The target was a GntR C-terminal domain-containing protein from Haematobacter genomosp. 1. Its site combined a largely nonpolar helical surface with neighbouring loops, and the starting design was a helical minibinder of 75 residues. All structures and changes in binding described here were predicted by computation, not measured.

Target sequence: MRQLEGQGLVSIQRFRGASICHLTRAEIVDLLEVLEQLVILAARLATQSATSKTPLLQIAVQLGDLRPSVSAKSRIGPSGHALRNVFYVRLLEASGNSELIRAVPFIRAELLRAQVAPHLAIEHPFAHAADYLAIAQAIVDARADAAAEAVSAHFQATRIFLSAMPDHIFAPT

Starting binder sequence: SEKEALIKFVIAYLHFMGFDVSTKEKQARLFEEIIEDIEREGEENEILQMLANLMRLSQETVFRFLKEGLAELRQ

Predicted structure:
């Protein structure tokens, strides 16, 4: 399971002063385009599903409790990264489309996280806590367009953040 | 410029962490909090260390750019 390796990779890279630059900016743009559409599809289908959405909302709330303040020195540990992964697994399961979980490029998404996270003082999920709550709440409310918009807003915030990072974080083209 | 790159990154980072950066006044309040924390913690401040390492600037330069950024946000 890459979850334990992901934790170790982040710590090792930061302490050794070198980052692993697996993905170019162009590869990241392409990856986010695919991820966004797959997650949007999952969110829309989840609004129509008979599956209980309470587990999804509960994970979103737990992730919100990990939010740091500007002056806090809190960090998202192994349980925080695991909860983020559980959020997406629960979302894909709630979609009722068994092929979606097979289609999502989890390994490449984890490579993006491992490439970025060692450079940050306050670890982040792929989204700030309000994004997970906005997505989960829209699904619970059976509002498909609102769920899709919340996913798109999350991915746009991610694009803005990554676009502001310096070039040396990313693999050369 | 290096200052503009730093200020842009700080705003994007705060937004990504979930802070409200929707107005210059809100951005200025957050910059002020960061500056006050750096004044209190000195070289051990983790945000100062992160910014210096990430942007490949000295801590002195980062702190100066943050203060200049705050002044610009309040114009």
């Amino acid at each position: 399971m890459r979850q334990l390796e992901g934790q170790g990779l982040v710590s090792i890279q930061r302490f050794r002063g070198a980052s692993i630059c697996h993905l170019t900016r162009a590869e990241i743009v392409d990856l986010l385009e695919v991820l966004e559409q797959l997650v949007i599809l999952a969110a829309r289908l989840a609004t129509q599903s008979a599956t209980s959405k309470t587990p999804l909302l509960q994970i979103a709330v737990q992730l919100g409790d990990l939010r740091p303040s500007v002056s806090a020195k809190s960090r998202i540990g192994p349980s925080g990264h695991a909860l983020r992964n559980v959020f997406y697994v629960r979302l894909l399961e709630a979609s009722g489309n068994s092929e979606l979980i097979r289609a999502v490029p989890f390994i490449r998404a984890e490579l993006l996280r491992a490439q970025v996270a060692p450079h940050l003082a306050i670890e982040h999920p792929f989204a700030h806590a309000a994004d997970y709550l906005a997505i989960a709440q829209a699904i619970v409310d059976a509002r498909a367009d609102a769920a899709a918009e919340a996913v798109s807003a999350h991915f746009q915030a991610t694009r803005i953040f990554l676009s502001a990072m310096p070039d040396h974080i990313f693999a050369p083209t | 410029s290096e200052k503009e790159a730093l200020i842009k990154f700080v705003i994007a980072y705060l937004h990504f962490m979930g802070f409200d950066v929707s107005t210059k006044e809100k951005q200025a309040r957050l910059f002020e909090e960061i500056i006050e924390d750096i004044e209190r913690e000195g070289e051990e401040n983790e945000i100062l260390q992160m910014l210096a390492n990430l942007m490949r600037l000295s801590q002195e330069t980062v702190f100066r750019f943050l203060k200049e950024g705050l002044a610009e946000l309040r114009q």

In the starting model, Phe9, Tyr13 and Phe16 on the binder's first helix gathered around target Phe161. The following loop and second helix met the target loop around Val70, while the third helix lay against target His119 to Ala121 and the region around Pro166. Each mutant was made from the best design so far, called the template.

## Mutant 1: positions 16 and 55

Given methionine in place of Phe16 and phenylalanine in place of Met55, predicted binding to the target rose. Met16 kept the old ring's contacts with target Thr158 and Phe161, left Ala127, and reached Pro125, Phe126 and Ala157. Phe55, like the methionine before it, rested on target Pro166. Nearby, binder Ala12 gained contact with target Phe161, and binder His15 lost target Ala157. Flexible methionine may have followed the surface better, and aromatic rings stack well on proline, but this mutant could not apportion the gain. Both edits entered the template.

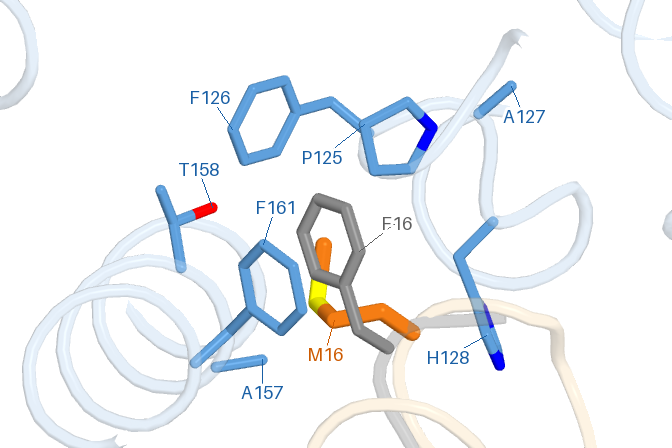
Methionine (orange) in place of binder Phe16 (gray), with target residues including Pro125, Phe126 and Phe161 in blue. Dashes in these pictures mark polar contacts in a single prediction; a bond that most other predictions lack is treated as absent in the text.

## Mutant 2: position 9

The predicted effect of isoleucine in place of Phe9 was a large reduction in target engagement. The ring had lain against target Phe161, Ala164 and Met165, whereas the mutant could not be placed reliably on the target. A shorter, branched side chain probably could not cover this nonpolar patch. Phe9 was retained.

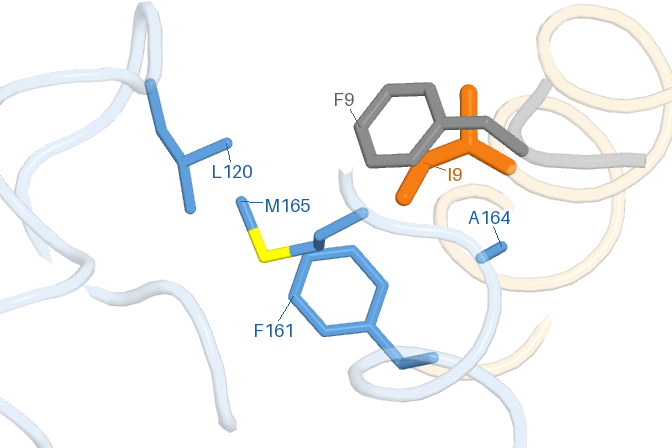
Isoleucine in place of binder Phe9, with target Leu120, Phe161, Ala164 and Met165.

## Mutant 3: positions 16 and 54

With alanine in place of Met16 and tyrosine in place of Leu54, computed affinity was far lower, and no dependable bound structure emerged. In the template, Met16 spanned the target's Phe126 loop and Phe161 helix. Leu54 nestled among target Met165, Pro166 and Ile169 and made a backbone hydrogen bond to His168. Alanine may have left a cavity, or tyrosine may have crowded its neighbours. Neither edit was kept.

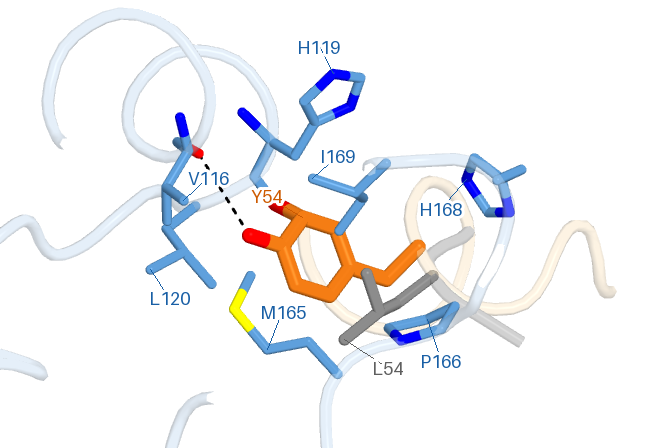
Tyrosine in place of binder Leu54, with target His119, Met165, Pro166, His168 and Ile169.

## Mutant 4: position 17

Introduced into the first helix, phenylalanine in place of Met17 compromised the predicted affinity. Methionine had touched target Pro68 and Ile122, but the ring met His124 instead. The rigid side chain apparently could not settle between the two loops as methionine had, and the template stood.

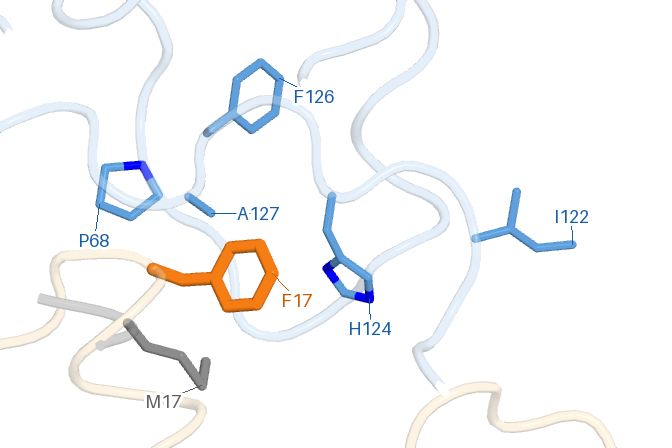
Phenylalanine in place of binder Met17, with target Pro68, Ile122 and His124.

## Mutant 5: position 9

According to the prediction, the mutant with tyrosine in place of Phe9 bound far worse than the template. Both rings touched target Phe161, Ala164 and Met165, so the contacts alone did not explain the loss. One plausible cost was burial of the hydroxyl group, which would shed water without gaining a hydrogen-bond partner. The edit was discarded.

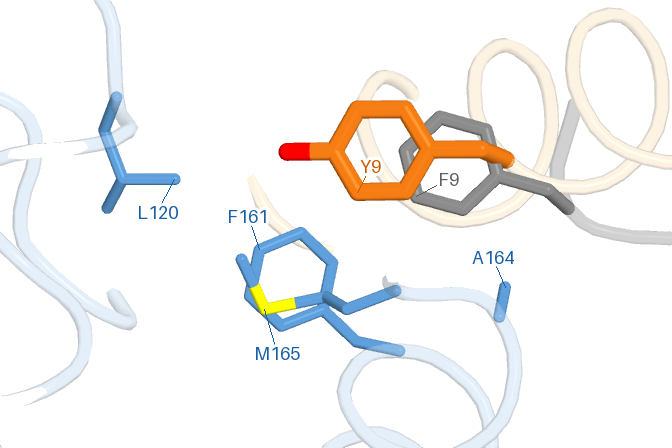
Tyrosine in place of binder Phe9, with target Phe161, Ala164 and Met165.

## Mutant 6: position 55

Carrying leucine in place of Phe55, the binder formed a weaker modelled interaction than the template did. Leucine still reached target Pro166, although binder Met16 lost contact with target Ala157. A flat aromatic face probably suited the proline ring better than a branched aliphatic group. Phe55 stayed.

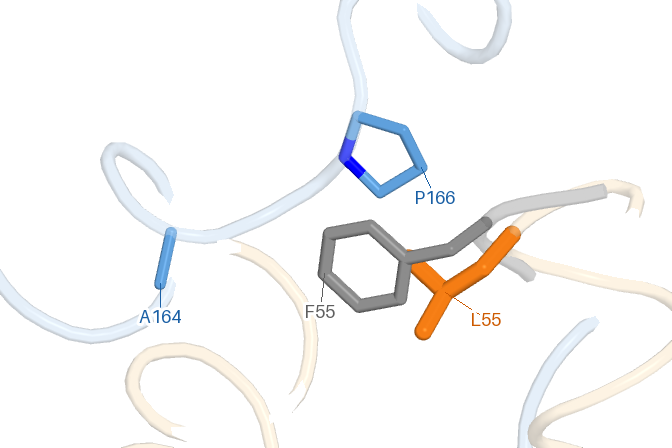
Leucine in place of binder Phe55, with target Ala164 and Pro166.

## Mutant 7: positions 16 and 53

Given asparagine in place of Met16 and tyrosine in place of Asn53, predicted binding dropped sharply. Asn16 kept target Phe161 and formed a backbone-to-backbone hydrogen bond with His128, but lost Pro125, Phe126, Ala157 and Thr158. Where Asn53 had only grazed target His168, Tyr53 lay against His119 and hydrogen-bonded to it. The new bonds may have been poor compensation for lost nonpolar packing, though neither edit was tested alone. Both were set aside.

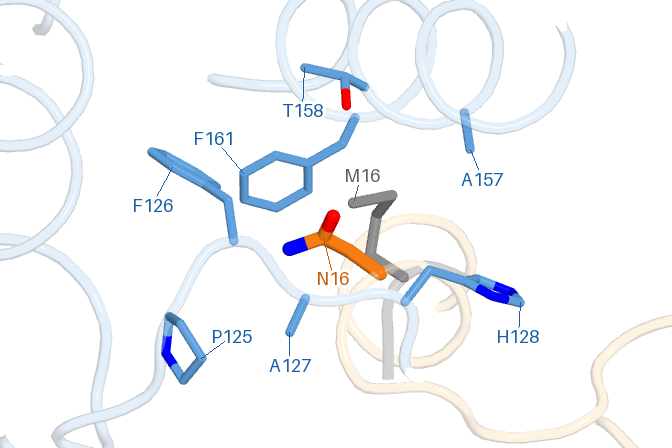
Asparagine in place of binder Met16, with target Phe126, His128, Thr158 and Phe161.

## Mutant 8: positions 9 and 55

Arginine in place of Phe9, together with leucine in place of Phe55, greatly reduced computed target engagement. No reliable complex was obtained. Leu55 had already been unfavorable alone, and arginine probably added to the damage by bringing a charge to the nonpolar patch of target Phe161, Ala164 and Met165. The template was unchanged.

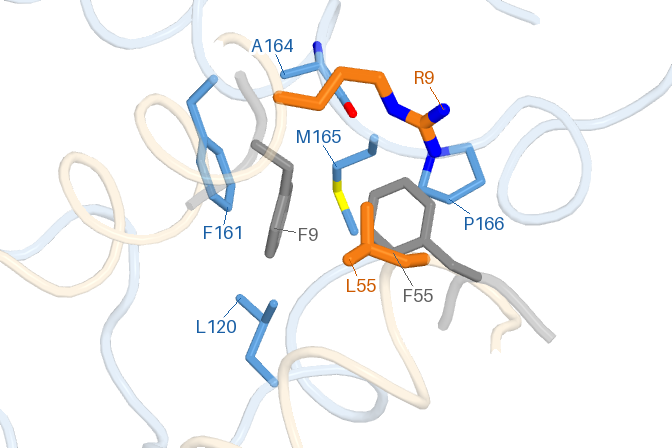
Arginine in place of binder Phe9 and leucine in place of Phe55, overlaid on the template's pose, with target Phe161, Met165 and Pro166.

## Mutant 9: position 17

With tyrosine in place of Met17, predicted affinity was lower. Tyrosine kept target Ile122, gained His124 and Pro125, and hydrogen-bonded to the backbone of Ile122 and His124. Like phenylalanine here, however, it lost target Pro68. Both results suggested that a flexible chain fitted better than a ring, even one that added hydrogen bonds. Met17 remained.

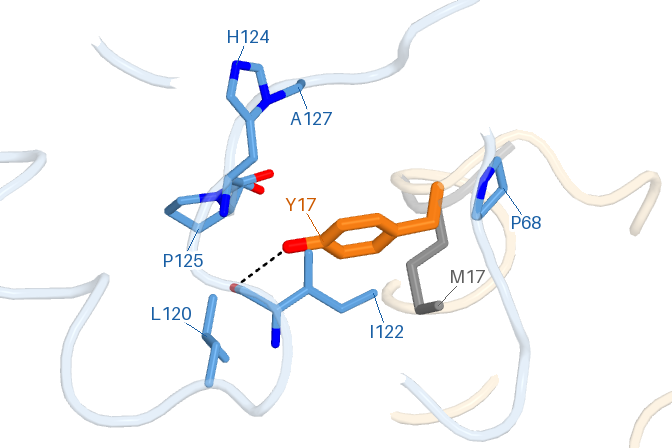
Tyrosine in place of binder Met17, with target Pro68, Ile122, His124 and Pro125.

## Mutant 10: positions 9 and 50

Introduced together, leucine in place of Phe9 and phenylalanine in place of Met50 severely compromised the computed affinity. Leu9 preserved contact with target Phe161, Ala164 and Met165, while Phe50 kept target Leu120 and Ala121 and added His119. These contacts offered no explanation. Loss of the ring at position 9 fitted the earlier results, but bulk at position 50 could also have mattered. Neither edit was adopted.

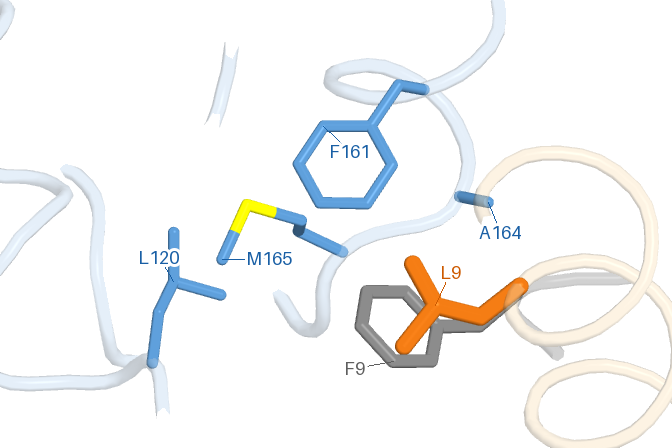
Leucine in place of binder Phe9, with target Phe161, Ala164 and Met165.

## Mutant 11: position 15

The mutant with arginine in place of His15 was predicted to bind better than the template. At this first-helix position, histidine had made a backbone hydrogen bond to target His128. Arginine instead formed a salt bridge with target Asp131 and leaned on Ala157. Its long side chain seemed to serve twice, offering methylene groups to the alanine and a positive tip to the carboxylate. This mutant became the template.

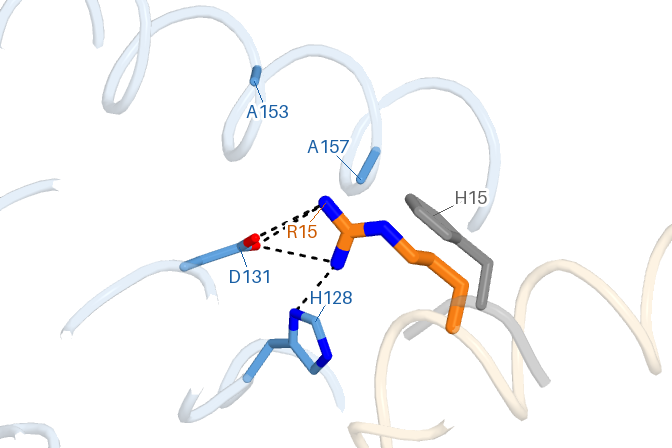
Arginine in place of binder His15, with target His128, Asp131, Ala153 and Ala157.

## Mutant 12: positions 15 and 17

Carrying tyrosine in place of Arg15 and leucine in place of Met17, the binder formed a weaker predicted interaction. Tyr15 touched target His128 and Ala157 but gave up the salt bridge to Asp131. Leu17 maintained contact with target Ile122, while binder Ala12 lost target Ile160. The missing charge pair was a likely cause, although a cost from leucine could not be excluded. Both edits were dropped.

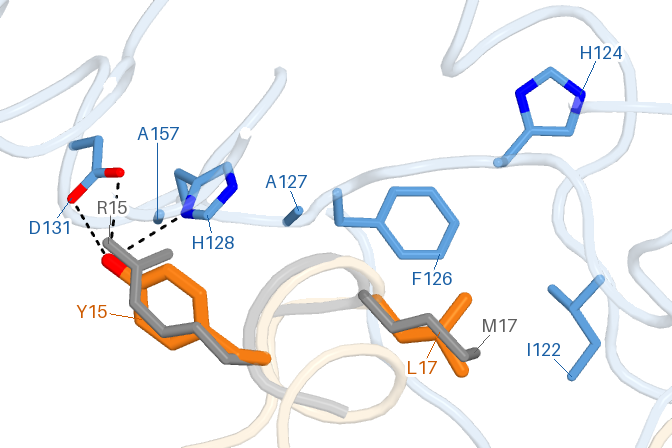
Tyrosine in place of binder Arg15 and leucine in place of Met17, with target Ile122, His128, Asp131 and Ala157.

## Mutant 13: position 47

Given valine in place of Ile47, modelled binding stayed about level. This third-helix residue had only brushed target Val70 and Ala121, and valine did likewise, also skimming Ala72. Removing one carbon from so marginal a contact apparently mattered little. The template kept Ile47.

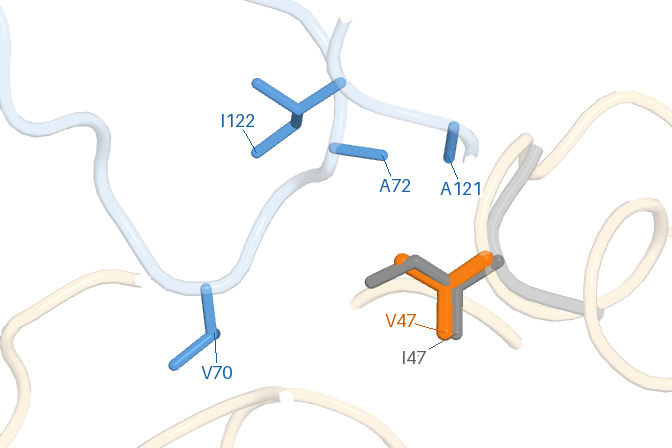
Valine in place of binder Ile47, with target Val70, Ala72 and Ala121.

## Mutant 14: position 19

Leucine in place of Phe19 left predicted target engagement comparable to that of the template. From the loop after the first helix, phenylalanine had covered target Pro68, Ser69 and Val70, and leucine kept Pro68 and Ser69. A smaller nonpolar group seemed sufficient here, but it brought no advantage and was not carried forward.

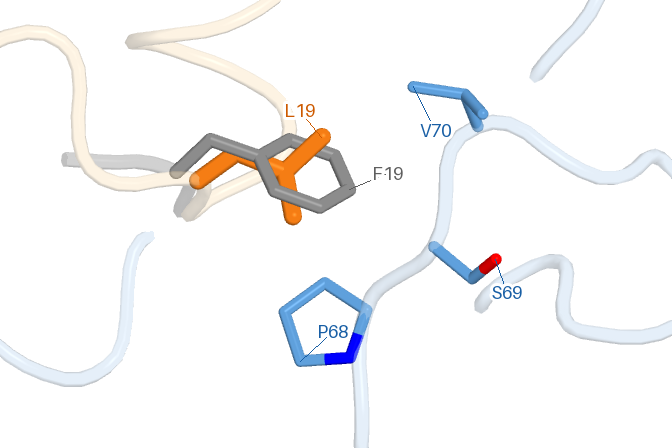
Leucine in place of binder Phe19, with target Pro68, Ser69 and Val70.

## Mutant 15: position 54

With glutamine in place of Leu54, computed affinity was far lower. Leucine had sat among target His119, Met165, Pro166 and Ile169, with a backbone hydrogen bond to His168, whereas the mutant's placement was uncertain. A polar amide was probably ill suited to this mostly hydrophobic hollow. Leu54 was retained.

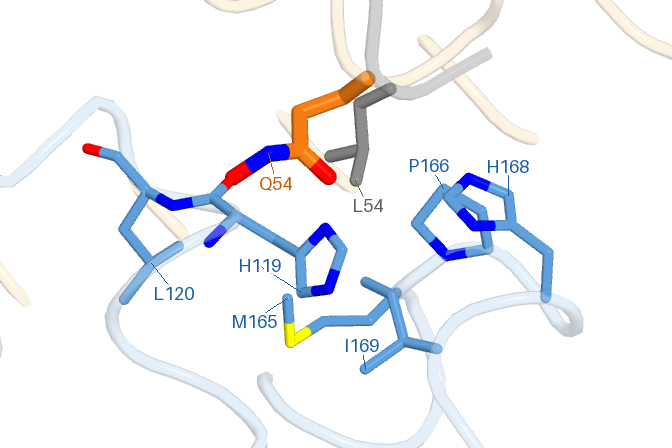
Glutamine in place of binder Leu54, with target His119, Met165, Pro166 and Ile169.

## Mutant 16: position 53

Introduced into the third helix, serine in place of Asn53 roughly conserved the predicted affinity. Asparagine's glancing contact with target His168 disappeared, and serine found no lasting partner, while binder Met17 regained target Pro68. Asn53 thus appeared to contribute little. The template stayed as it was.

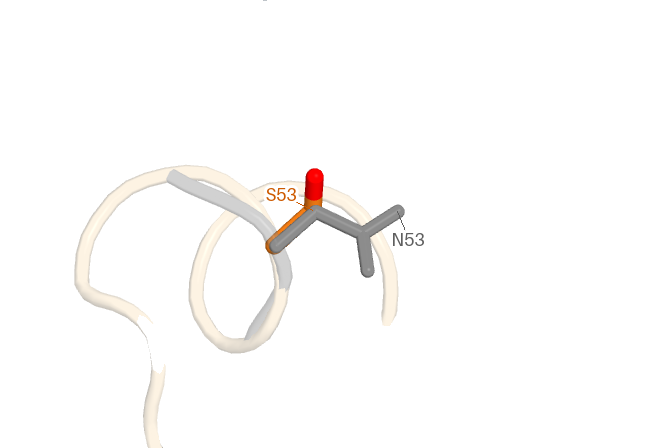
Serine in place of binder Asn53, with no target residue near enough to be drawn.

## Mutant 17: positions 13 and 30

According to the prediction, the mutant with aspartate in place of Tyr13 and methionine in place of Leu30 bound far worse. Tyr13 had bridged target Leu120 and Phe161, but aspartate reached only Phe161. Position 30, on the second helix, merely grazed target Val70 in either form. A short, charged group among hydrophobic neighbours was the likelier cause, though the edits were not separated. Neither was kept.

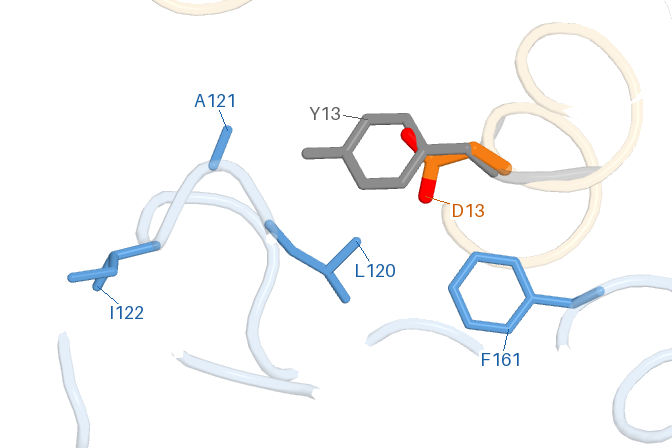
Aspartate in place of binder Tyr13, with target Leu120, Ala121, Ile122 and Phe161.

## Mutant 18: positions 15 and 65

Carrying tyrosine in place of Arg15 and methionine in place of Phe65, the binder formed a much weaker modelled interaction. Tyr15 again touched target His128 and Ala157 without bridging to Asp131. Binder Ala12 lost target Ile160, and binder Met16 lost target Thr158. Position 65, on the fourth helix, had no persistent target contact before or after, so any effect there was presumably indirect, perhaps through the binder's own packing. Both edits were rejected.

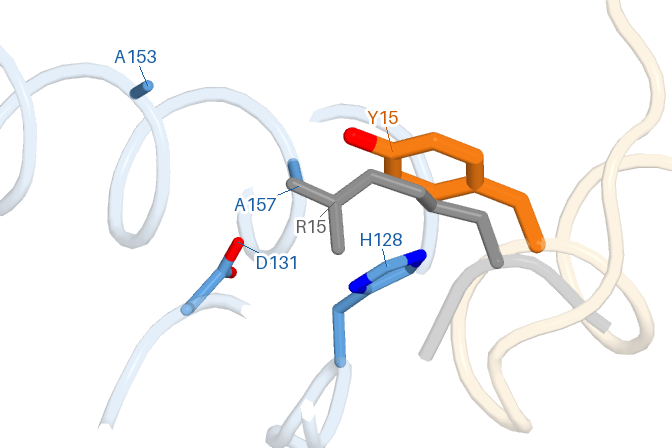
Tyrosine in place of binder Arg15, with target His128, Asp131, Ala153 and Ala157.

## The resulting design

The best design was mutant 11, with arginine in place of His15, methionine in place of Phe16 and phenylalanine in place of Met55. It was predicted to bind far better than the starting design, and its interface was modelled with confidence.

Final binder sequence: SEKEALIKFVIAYLRMMGFDVSTKEKQARLFEEIIEDIEREGEENEILQMLANLFRLSQETVFRFLKEGLAELRQ

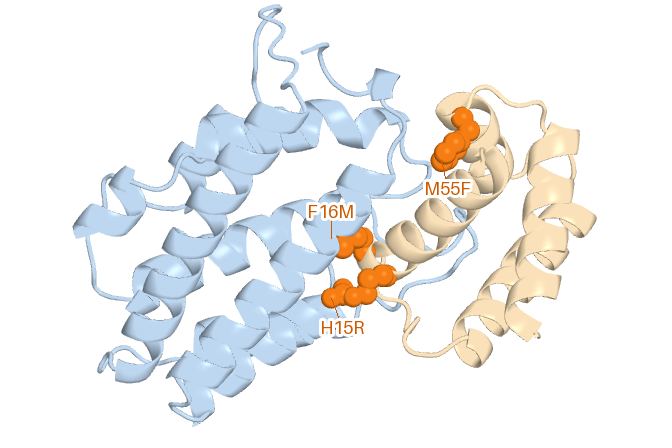
The whole final complex, with the target in pale blue, the binder in pale orange and the side chains that differ from the start as orange spheres.

The predictions favored a closely fitted hydrophobic face with a complementary charge beside it. On the binder's first helix, this meant phenylalanine at position 9 and probably a large ring at 13 and methionine at 16, all surrounding target Phe161. It also meant a flexible nonpolar chain at 17 against target Ile122, and arginine at 15 to pair with target Asp131. On the third helix, leucine at 54 suited the hollow by target Met165 and Ile169, and phenylalanine at 55 suited target Pro166. Binder positions 19, 47 and 53 tolerated the smaller residues tried.

The predictions disfavored isoleucine or even tyrosine at binder position 9, aromatic rings at 17, a polar amide at 54 and leucine at 55. Less certainly, because the edits came in pairs, they also argued against charge at 9 or 13, small or polar residues at 16, and loss of the positive charge at 15. Added hydrogen bonds were no dependable substitute for nonpolar side chains that matched the shape of this target.